The target is a cupin domain-containing protein from Bacillaceae, annotated as an (S)-ureidoglycine aminohydrolase. The sequence may cover just one domain of it.

Target sequence: MAFVVKKISTQEFEQLGIDTWEPWENTTHKAPWKVEETESFYVLEGEVNITVGDTTYNVTENMLVSLPKGLVCIWDIPKYLKKVYKLNFEMD

Starting nanobody (VHH): QVQLVESGGGLVQPGGSLRLSCAASGFTFEDDKNLLMGWFRQAPGQGLEAVAAIDNDGGDTYYADSVKGRFTISRDNSKNTLYLQMNSLRAEDTAVYYCAASISYGGYLDDEDAYWGQGTLVTVSS

Backbone model:
């Protein structure tokens, strides 16, 4: 699975079955993170900044992210993030 | 409390080498809590970049493309110390280098503790 960061429509949300994904939330923290299993997530509320190499992606509501296994990044929740996620999800 | 203290920075000419050290206290590298340690850098006027990382569950290592083949991350559990060997240094490697650690529960960010060092300056200049 390639690294993906994009805003998606309601149709895409429904087509991908995101309403069945596992909930997760947290407040302010910043950490290095190695992705242990390919993770797809969709932001319901708030935001997270994800730094990969020298690029920082600001991920906000209604955005879909896919993080491939083995990716090393900086995970930075400035205030609050509520997301749903699914491990090893195939978008095809 | 947890501390990470970097050392080994300095001024070096292009093509030279430096070894950075990160001494950890307040936790032990042998802990099975999914410890990830790494080196991160920030060049003047730039954002933070992930340089290299090493995890606890088999010594898997990760490198930024810009440093592959030149930098080697390692750790010595008996000394509770993380290292970054930097060879063939270039001007663009000039940055403050930070050691960082995270401990995740079940390989996920929930309940994660993260710790950052204060940084050590590396300057690569003629």
């Amino acid at each position: 699975m390639a690294f993906v960061v994009k805003k998606i429509s309601t149709q895409e949300f429904e087509q991908l079955g995101i309403d069945t994904w596992e909930p997760w939330e947290n407040t302010t923290h910043k950490a290095p993170w190695k992705v242990e299993e390919t993770e797809s997530f969709y932001v319901l509320e708030g935001e997270v900044n994800i730094t990969v190499g020298d690029t920082t992606y600001n991920v906000t509501e209604n955005m879909l992210v896919s993080l491939p296994k083995g990716l090393v990044c900086i995970w930075d929740i400035p205030k609050y993030l509520k997301k749903v996620y699914k491990l090893n999800f195939e978008m095809d | 409390q947890v501390q990470l203290v970097e050392s080994g920075g300095g001024l070096v000419q292009p093509g030279g080498s430096l070894r950075l050290s990160c001494a950890a206290s307040g936790f032990t590298f042998e802990d099975d809590k999914n410890l990830l340690m790494g080196w991160f850098r920030q060049a003047p006027g730039q954002g933070l970049e992930a340089v290299a990382a090493i995890d606890n569950d088999g010594g898997d290592t990760y490198y930024a493309d810009s440093v592959k083949g030149r930098f080697t991350i390692s750790r010595d559990n008996s000394k509770n110390t993380l290292y970054l060997q930097m060879n063939s240094l270039r001007a663009e490697d000039t940055a403050v280098y930070y050691c960082a650690a995270s401990i995740s529960y079940g390989g996920y960010l929930d309940d994660e503790d993260a710790y950052w060092g204060q940084g050590t300056l590396v300057t690569v200049s003629s």

The site lies mostly on the target's β-strands. It includes a stretch from His29 to Lys34, the aromatic residues Trp24, Trp75 and Tyr85, the aliphatic Val72 and Ile74, and Lys83, with Glu36 and Glu37 in an adjoining loop. Numbering is sequential along each chain and follows no antibody scheme. All structures and changes in binding here are computed from predicted complexes, and none is measured.

Each variant mutates the template, meaning the best nanobody so far.

## Variant 1: Leu109Val and Glu112Leu

Both mutations are in CDR3, where Leu109 rests on target Trp33 and Glu112 only grazes target Ala31 and Pro32. Predicted binding is stronger, and the variant becomes the template.

Val109 touches target Trp33 and Trp75, while Leu112 settles against Ala31 and Trp33. Trading a carboxylate for a hydrocarbon probably suits this nonpolar patch, though either mutation could be responsible.

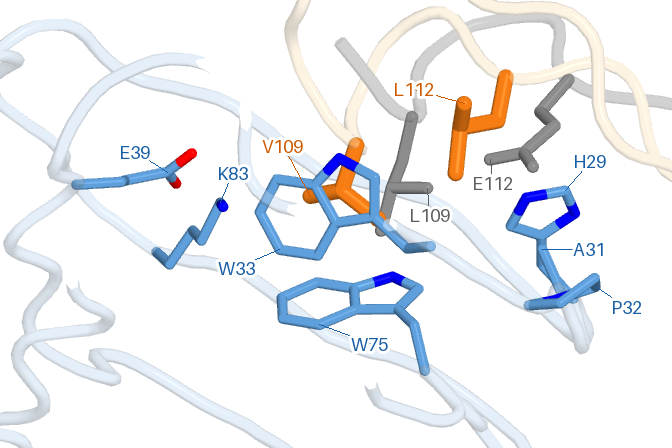
Leu109Val and Glu112Leu near target Ala31, Trp33 and Trp75, with old side chains in gray, new ones in orange and target residues in blue. Throughout, dashed lines are the polar contacts of just the one model drawn; a bond that most other predictions lack is treated as absent in the text.

## Variant 2: Gly58Glu and Val109Ser

Gly58 in CDR2 has no lasting contact with the target, and Val109 lies against target Trp33 and Trp75. The pair strengthens predicted binding and is carried forward.

Ser109 keeps both tryptophan contacts and adds a hydrogen bond to target Lys83, and binder Tyr108 picks up contact with target Tyr85. Glu58 finds no partner. The new hydroxyl is a plausible contributor, but it is not tested alone.

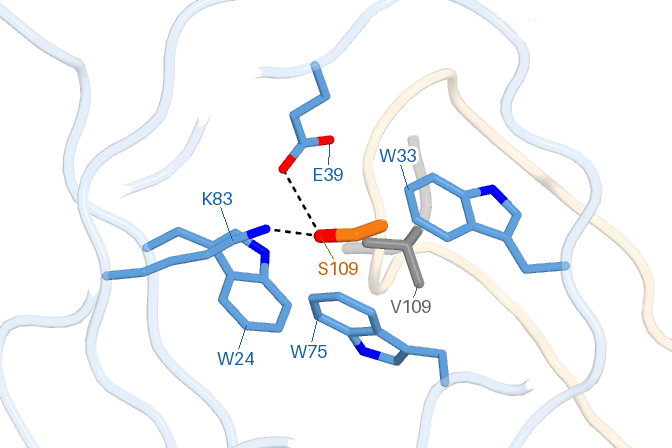
Val109Ser beside target Trp33, Trp75 and Lys83.

## Variant 3: Leu36Thr and Asp110Glu

Leu36 in CDR1 covers target Pro32, Trp33 and Lys34, and Asp110 in CDR3 leans on target Trp24. Predicted binding is weaker, so the template stays.

Glu110 reaches target Trp24, Trp33 and Trp75 and forms a salt bridge with Lys83, but comes close to the like charge of Glu39. Binder Ser109 loses its bond to that lysine, and Thr36 merely brushes target Lys34. Lost packing, charge repulsion or both may outweigh the salt bridge.

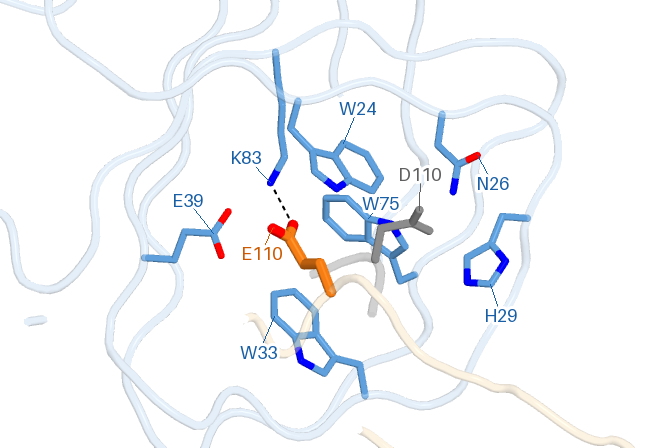
Asp110Glu among target Trp24, Trp33, Glu39, Trp75 and Lys83.

## Variant 4: Asp110Gly and Leu112Ile

Asp110 contacts target Trp24, while Leu112 sits on target Ala31 and Trp33 and bonds through its backbone to His29. Predicted binding is about the same, and neither mutation is kept.

Ile112 reproduces the leucine's contacts, and Gly110 makes a backbone hydrogen bond to target Trp24. This suggests that a similar aliphatic residue can serve at 112 and that the acid at 110 is dispensable.

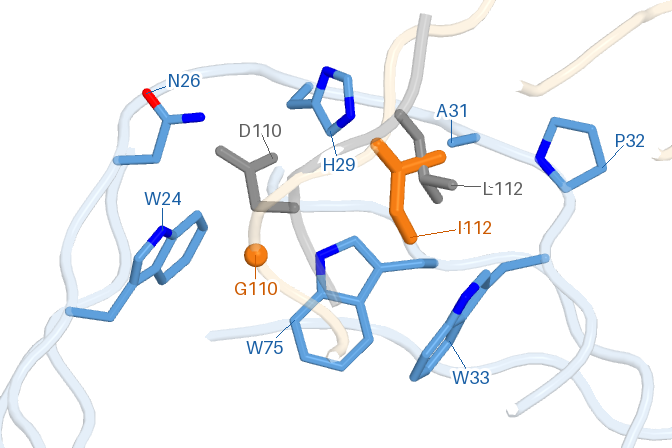
Asp110Gly and Leu112Ile with target Trp24, His29, Ala31 and Trp33.

## Variant 5: Ala101Tyr and Leu112Gln

Ala101 in CDR3 lightly touches target Pro32, and Leu112 packs against target Ala31 and Trp33. This time predicted binding is much weaker, and the pair is dropped.

Tyr101 makes no stable contact. Gln112 holds on to target His29 and Trp33 but loses Ala31, and binder Ser109 and Asp110 lose contacts too. A polar amide on the nonpolar patch or a bulky ring at 101 could each unsettle CDR3.

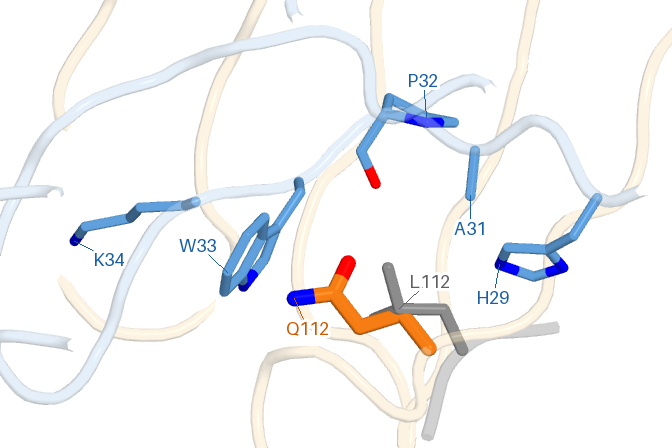
Leu112Gln next to target His29, Ala31 and Trp33.

## Variant 6: Leu36Val

This single mutation shortens the CDR1 leucine that spans target Pro32, Trp33 and Lys34. Predicted binding weakens sharply, and Leu36 stays.

The nanobody can no longer be placed reliably on the target, so its new contacts are unknown. Valine is still hydrophobic but, like the threonine of variant 3, is short and β-branched. Leucine's reach and shape therefore seem to matter.

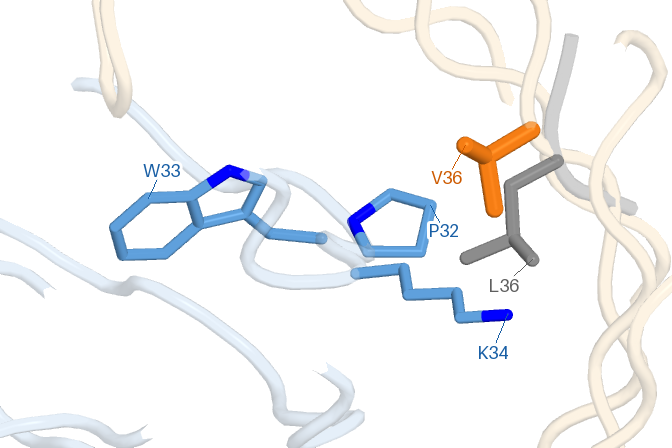
Leu36Val with target Pro32, Trp33 and Lys34.

## Variant 7: Ser102Val and Gly106Ala

In CDR3, Ser102 lies against target Pro32 and hydrogen-bonds to its backbone, while Gly106 has no regular partner. The result is far weaker predicted binding, and the template is retained.

The modelled complex is too uncertain to interpret. Valine has no hydroxyl to offer the target backbone, which may explain the loss, although alanine at 106 could also restrict the loop.

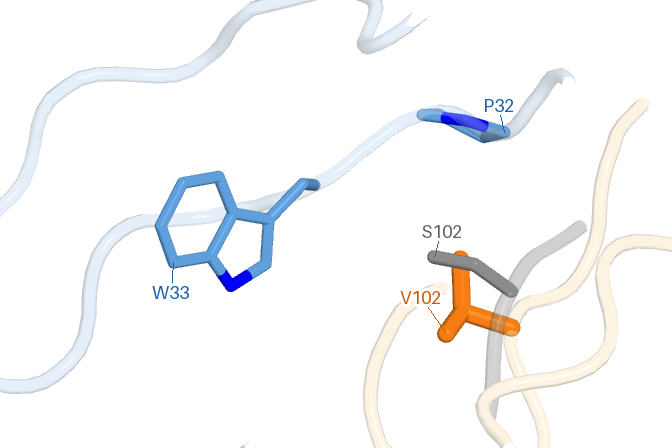
Ser102Val beside target Pro32 and Trp33.

## Variant 8: Tyr62Gly and Asp110Trp

Tyr62 in CDR2 rests on target Val72, and Asp110 on target Trp24. With both replaced, predicted binding is much weaker, and the variant is discarded.

No dependable binding geometry emerges. Glycine removes the ring that covers target Val72, and tryptophan may be too large for position 110, but the two effects cannot be separated.

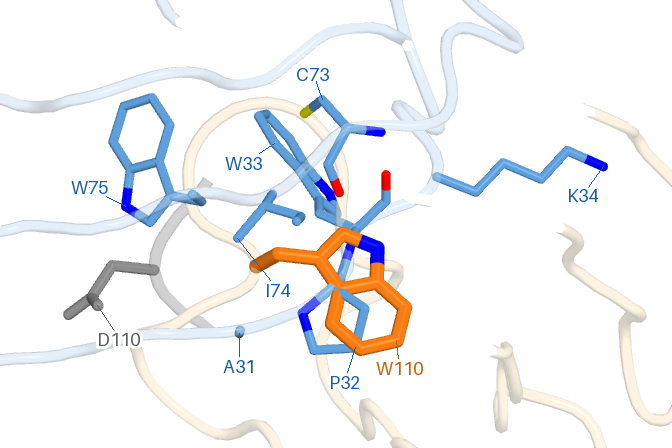
Asp110Trp, with the variant laid onto the earlier design's pose, near target Pro32, Trp33, Ile74 and Trp75.

## Variant 9: Tyr62Phe and Ser109Arg

Tyr62 touches target Val72, and Ser109 contacts target Trp33 and Trp75 while bonding to Lys83. Predicted binding hardly moves, so the template stands.

Phe62 still covers target Val72, suggesting that the ring is enough there. Arg109 gives up the serine's contacts and only skims target Trp24. The contacts do not explain why this costs so little.

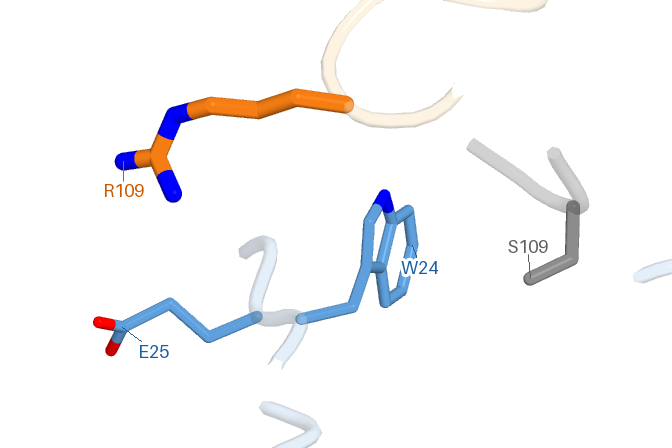
Ser109Arg, with the old binder laid onto the new pose, near target Trp24 and Glu25.

## Variant 10: Asn34Lys and Tyr108Met

Binder Asn34 in CDR1 grazes target Glu36, and Tyr108 in CDR3 lies on target Tyr85 and Leu87. Predicted binding is essentially unchanged, and the mutations are not adopted.

The new lysine packs against target Glu36, while Met108 keeps only Tyr85. Both positions may be tolerant, or a gain and a loss may cancel.

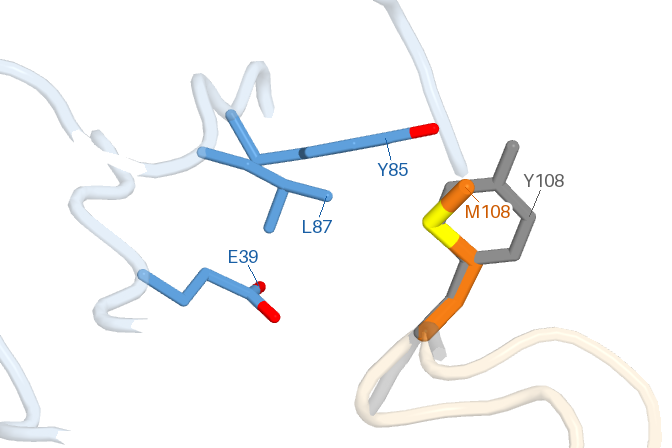
Tyr108Met with target Glu39, Tyr85 and Leu87.

## Variant 11: Asp110Ser

Asp110, whose partner is target Trp24, now changes alone. Predicted binding is stronger, and Ser110 enters the template.

The serine nestles among target Trp24, Trp33 and Trp75 and hydrogen-bonds to Trp75 and Lys83. Binder Asp111 gains a hydrogen bond to target Trp24, although packing contacts with target Tyr85 and Lys30 are lost. A small, neutral hydroxyl probably fits this cluster because it can bond without bringing a negative charge near target Glu39.

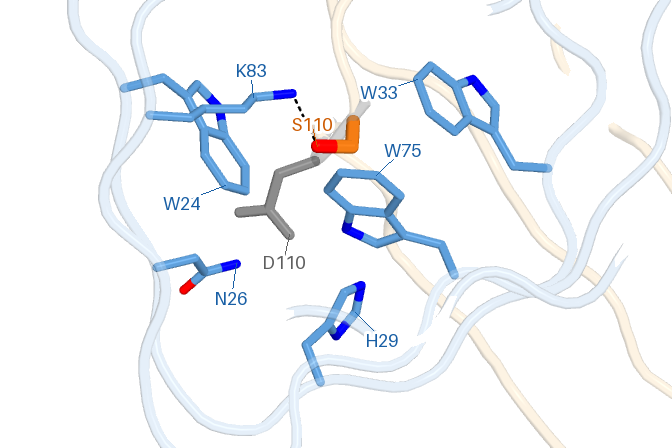
Asp110Ser among target Trp24, Trp33, Trp75 and Lys83.

## Variant 12: Gly106Glu and Tyr108Arg

Gly106 makes no persistent contact, and Tyr108 now rests on target Leu87 alone. Together the mutations give stronger predicted binding, and both are kept.

The new side chains touch little, with Glu106 brushing target Glu37 and Arg108 brushing target Trp24. Elsewhere, the backbone of binder Gly107 bonds to target Glu37, binder Asn34 packs against target Glu36, and Leu112 reaches target Trp75, while binder Glu49 leaves target Asp54. The benefit may be indirect, through a shift in how CDR3 sits.

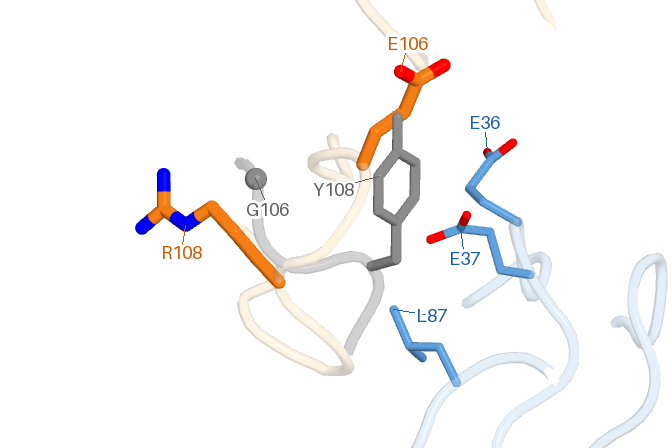
Gly106Glu and Tyr108Arg near target Glu36, Glu37 and Leu87.

## Variant 13: Thr61Ile

Thr61 in CDR2 has no sustained contact with the target. Predicted binding stays level, and threonine is retained. Ile61 makes no contact either, so its extra hydrophobic surface presumably goes unused.

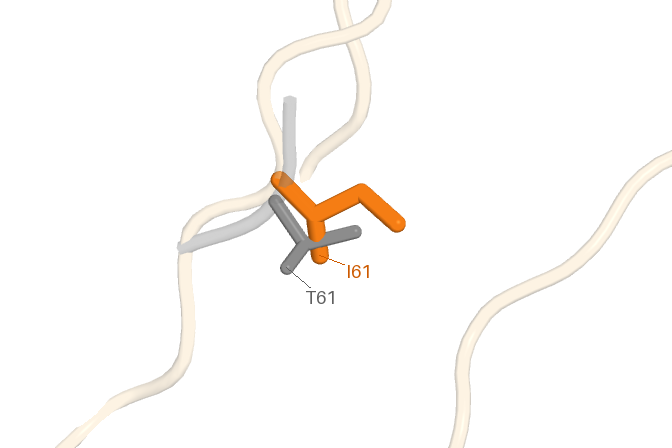
Thr61Ile, with no target residue close enough to draw.

## Variant 14: Asn34Thr and Asp111Ile

Binder Asn34 lies against target Glu36, and Asp111 in CDR3 hydrogen-bonds to target Trp24. Predicted binding becomes far weaker, and neither mutation is carried on.

Thr34 loses its contact, and Ile111 touches target Trp24 without the hydrogen bond. Binder Ser104 also loses a bond to target Glu36, and Leu112 lifts off target Ala31 and Trp75. One or both of the original polar residues may help hold the loops in place.

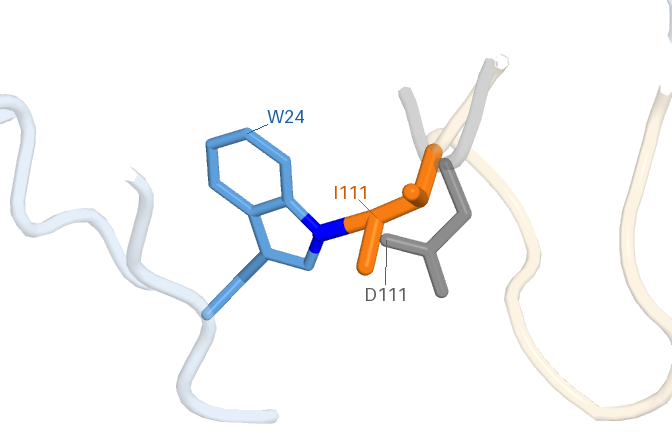
Asp111Ile beside target Trp24.

## Variant 15: Leu112Phe

Leu112 packs against target Ala31, Trp33 and Trp75, with its backbone bonded to His29. Phenylalanine makes predicted binding much weaker, so leucine remains.

Phe112 keeps all of these contacts and adds packing on target His29. Binder Ser109 gains a backbone bond to target Trp24, but Ser104 loses its bond to target Glu36. The contacts alone do not account for so large a drop, though the bigger ring may strain the loop's fit.

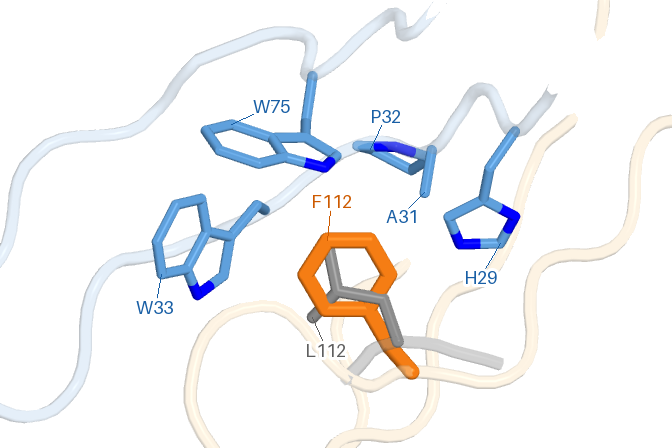
Leu112Phe with target His29, Ala31, Trp33 and Trp75.

## Variant 16: Asp113Glu

Asp113 is in CDR3 but has no consistent partner on the target. Predicted binding is comparable to that of the template, which stays. Glu113 keeps the charge and likewise touches nothing steadily, which probably explains the indifference.

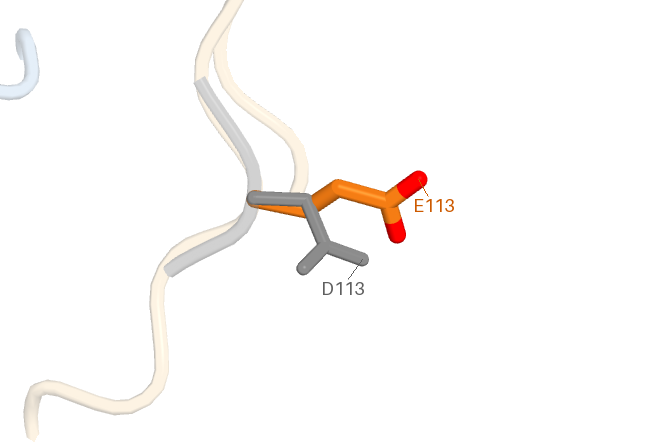
Asp113Glu, with no target residue near enough to show.

## Variant 17: Thr28Arg

Thr28 in CDR1 does not engage the target. There is little change in predicted binding, and the mutation is set aside. Arg28 also stays clear of the interface, and the contact between binder Asn34 and target Glu36 lapses, suggesting that it contributes little.

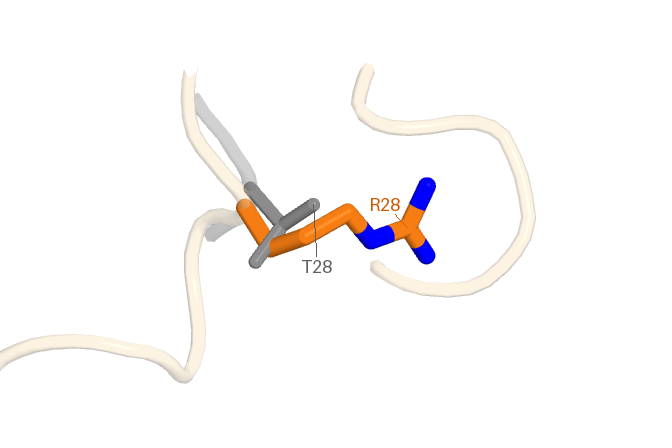
Thr28Arg, with no target residue within drawing range.

## Variant 18: Thr61Ile and Glu106Gly

Thr61 is free of stable contacts, and Glu106, which reverts to the starting residue here, grazes target Glu37. Predicted binding is about the same, and the template holds.

Ile61 remains unengaged, Gly106 skims target Glu36, and binder Gly107 loses its bond to target Glu37. Since Thr61Ile alone is neutral, Glu106 and that bond both appear dispensable. This points indirectly to Tyr108Arg as the more useful part of variant 12.

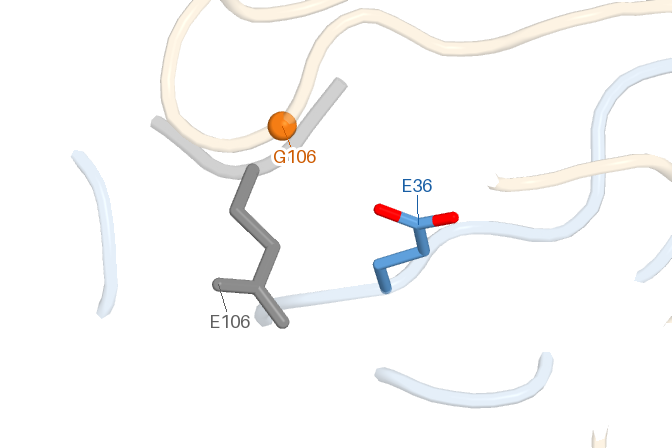
Glu106Gly near target Glu36.

## Variant 19: Leu112Gln

Glutamine replaces the leucine on target Ala31, Trp33 and Trp75, this time with no second mutation. Predicted binding is far weaker, and the template keeps Leu112.

Gln112 hydrogen-bonds to target His29 and still touches Ala31 and Trp33, but loses Trp75. The bond from binder Ser104 to target Glu36 disappears again. In line with variant 5, a polar side chain seems poorly suited to this patch.

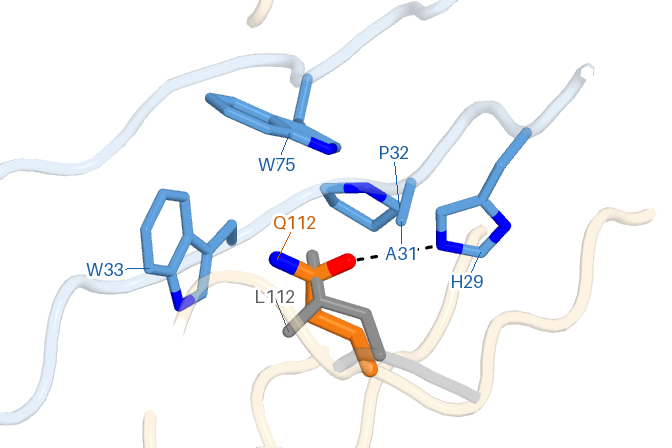
Leu112Gln among target His29, Ala31, Trp33 and Trp75.

## The resulting design

The best design is variant 12, whose predicted binding is much stronger than the starting nanobody's and whose interface is modelled with confidence. It carries Gly58Glu, Gly106Glu, Tyr108Arg, Leu109Ser, Asp110Ser and Glu112Leu.

Final sequence: QVQLVESGGGLVQPGGSLRLSCAASGFTFEDDKNLLMGWFRQAPGQGLEAVAAIDNDEGDTYYADSVKGRFTISRDNSKNTLYLQMNSLRAEDTAVYYCAASISYEGRSSDLDAYWGQGTLVTVSS

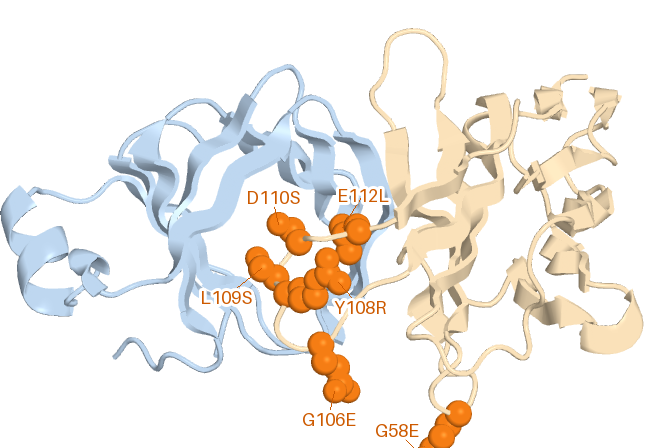
The final complex, with the target in pale blue, the binder in pale orange and side chains that differ from the start as orange spheres.

## What the target wants

The predictions favor closely fitted aliphatic side chains along the target strand from Ala31 to Lys34. Binder position 36 prefers leucine to shorter, β-branched residues. Position 112 prefers leucine, with isoleucine apparently tolerated, whereas glutamine or phenylalanine greatly weakens predicted binding.

At the target's tryptophan cluster and Lys83, the predictions favor a small, neutral hydrogen-bonding residue, most clearly serine at binder position 110. Serine also fits at 109, though that position seems less strict. Ser102, Asp111 and an aromatic ring at 62 are worth preserving, and glutamate or tryptophan at 110 is best avoided, although this evidence comes from paired mutations. The bond from binder Ser104 to target Glu36 is missing in three variants with much weaker predicted binding and may mark a well-seated CDR3.

Binder Phe40, Leu48 and Trp116 add packing around target Pro32 and Ile74, and binder Asp55 forms a salt bridge with target Lys34, but none of these is tested by mutation. The substitutions at binder positions 28, 61 and 113, which lack target contacts, bring no predicted gain.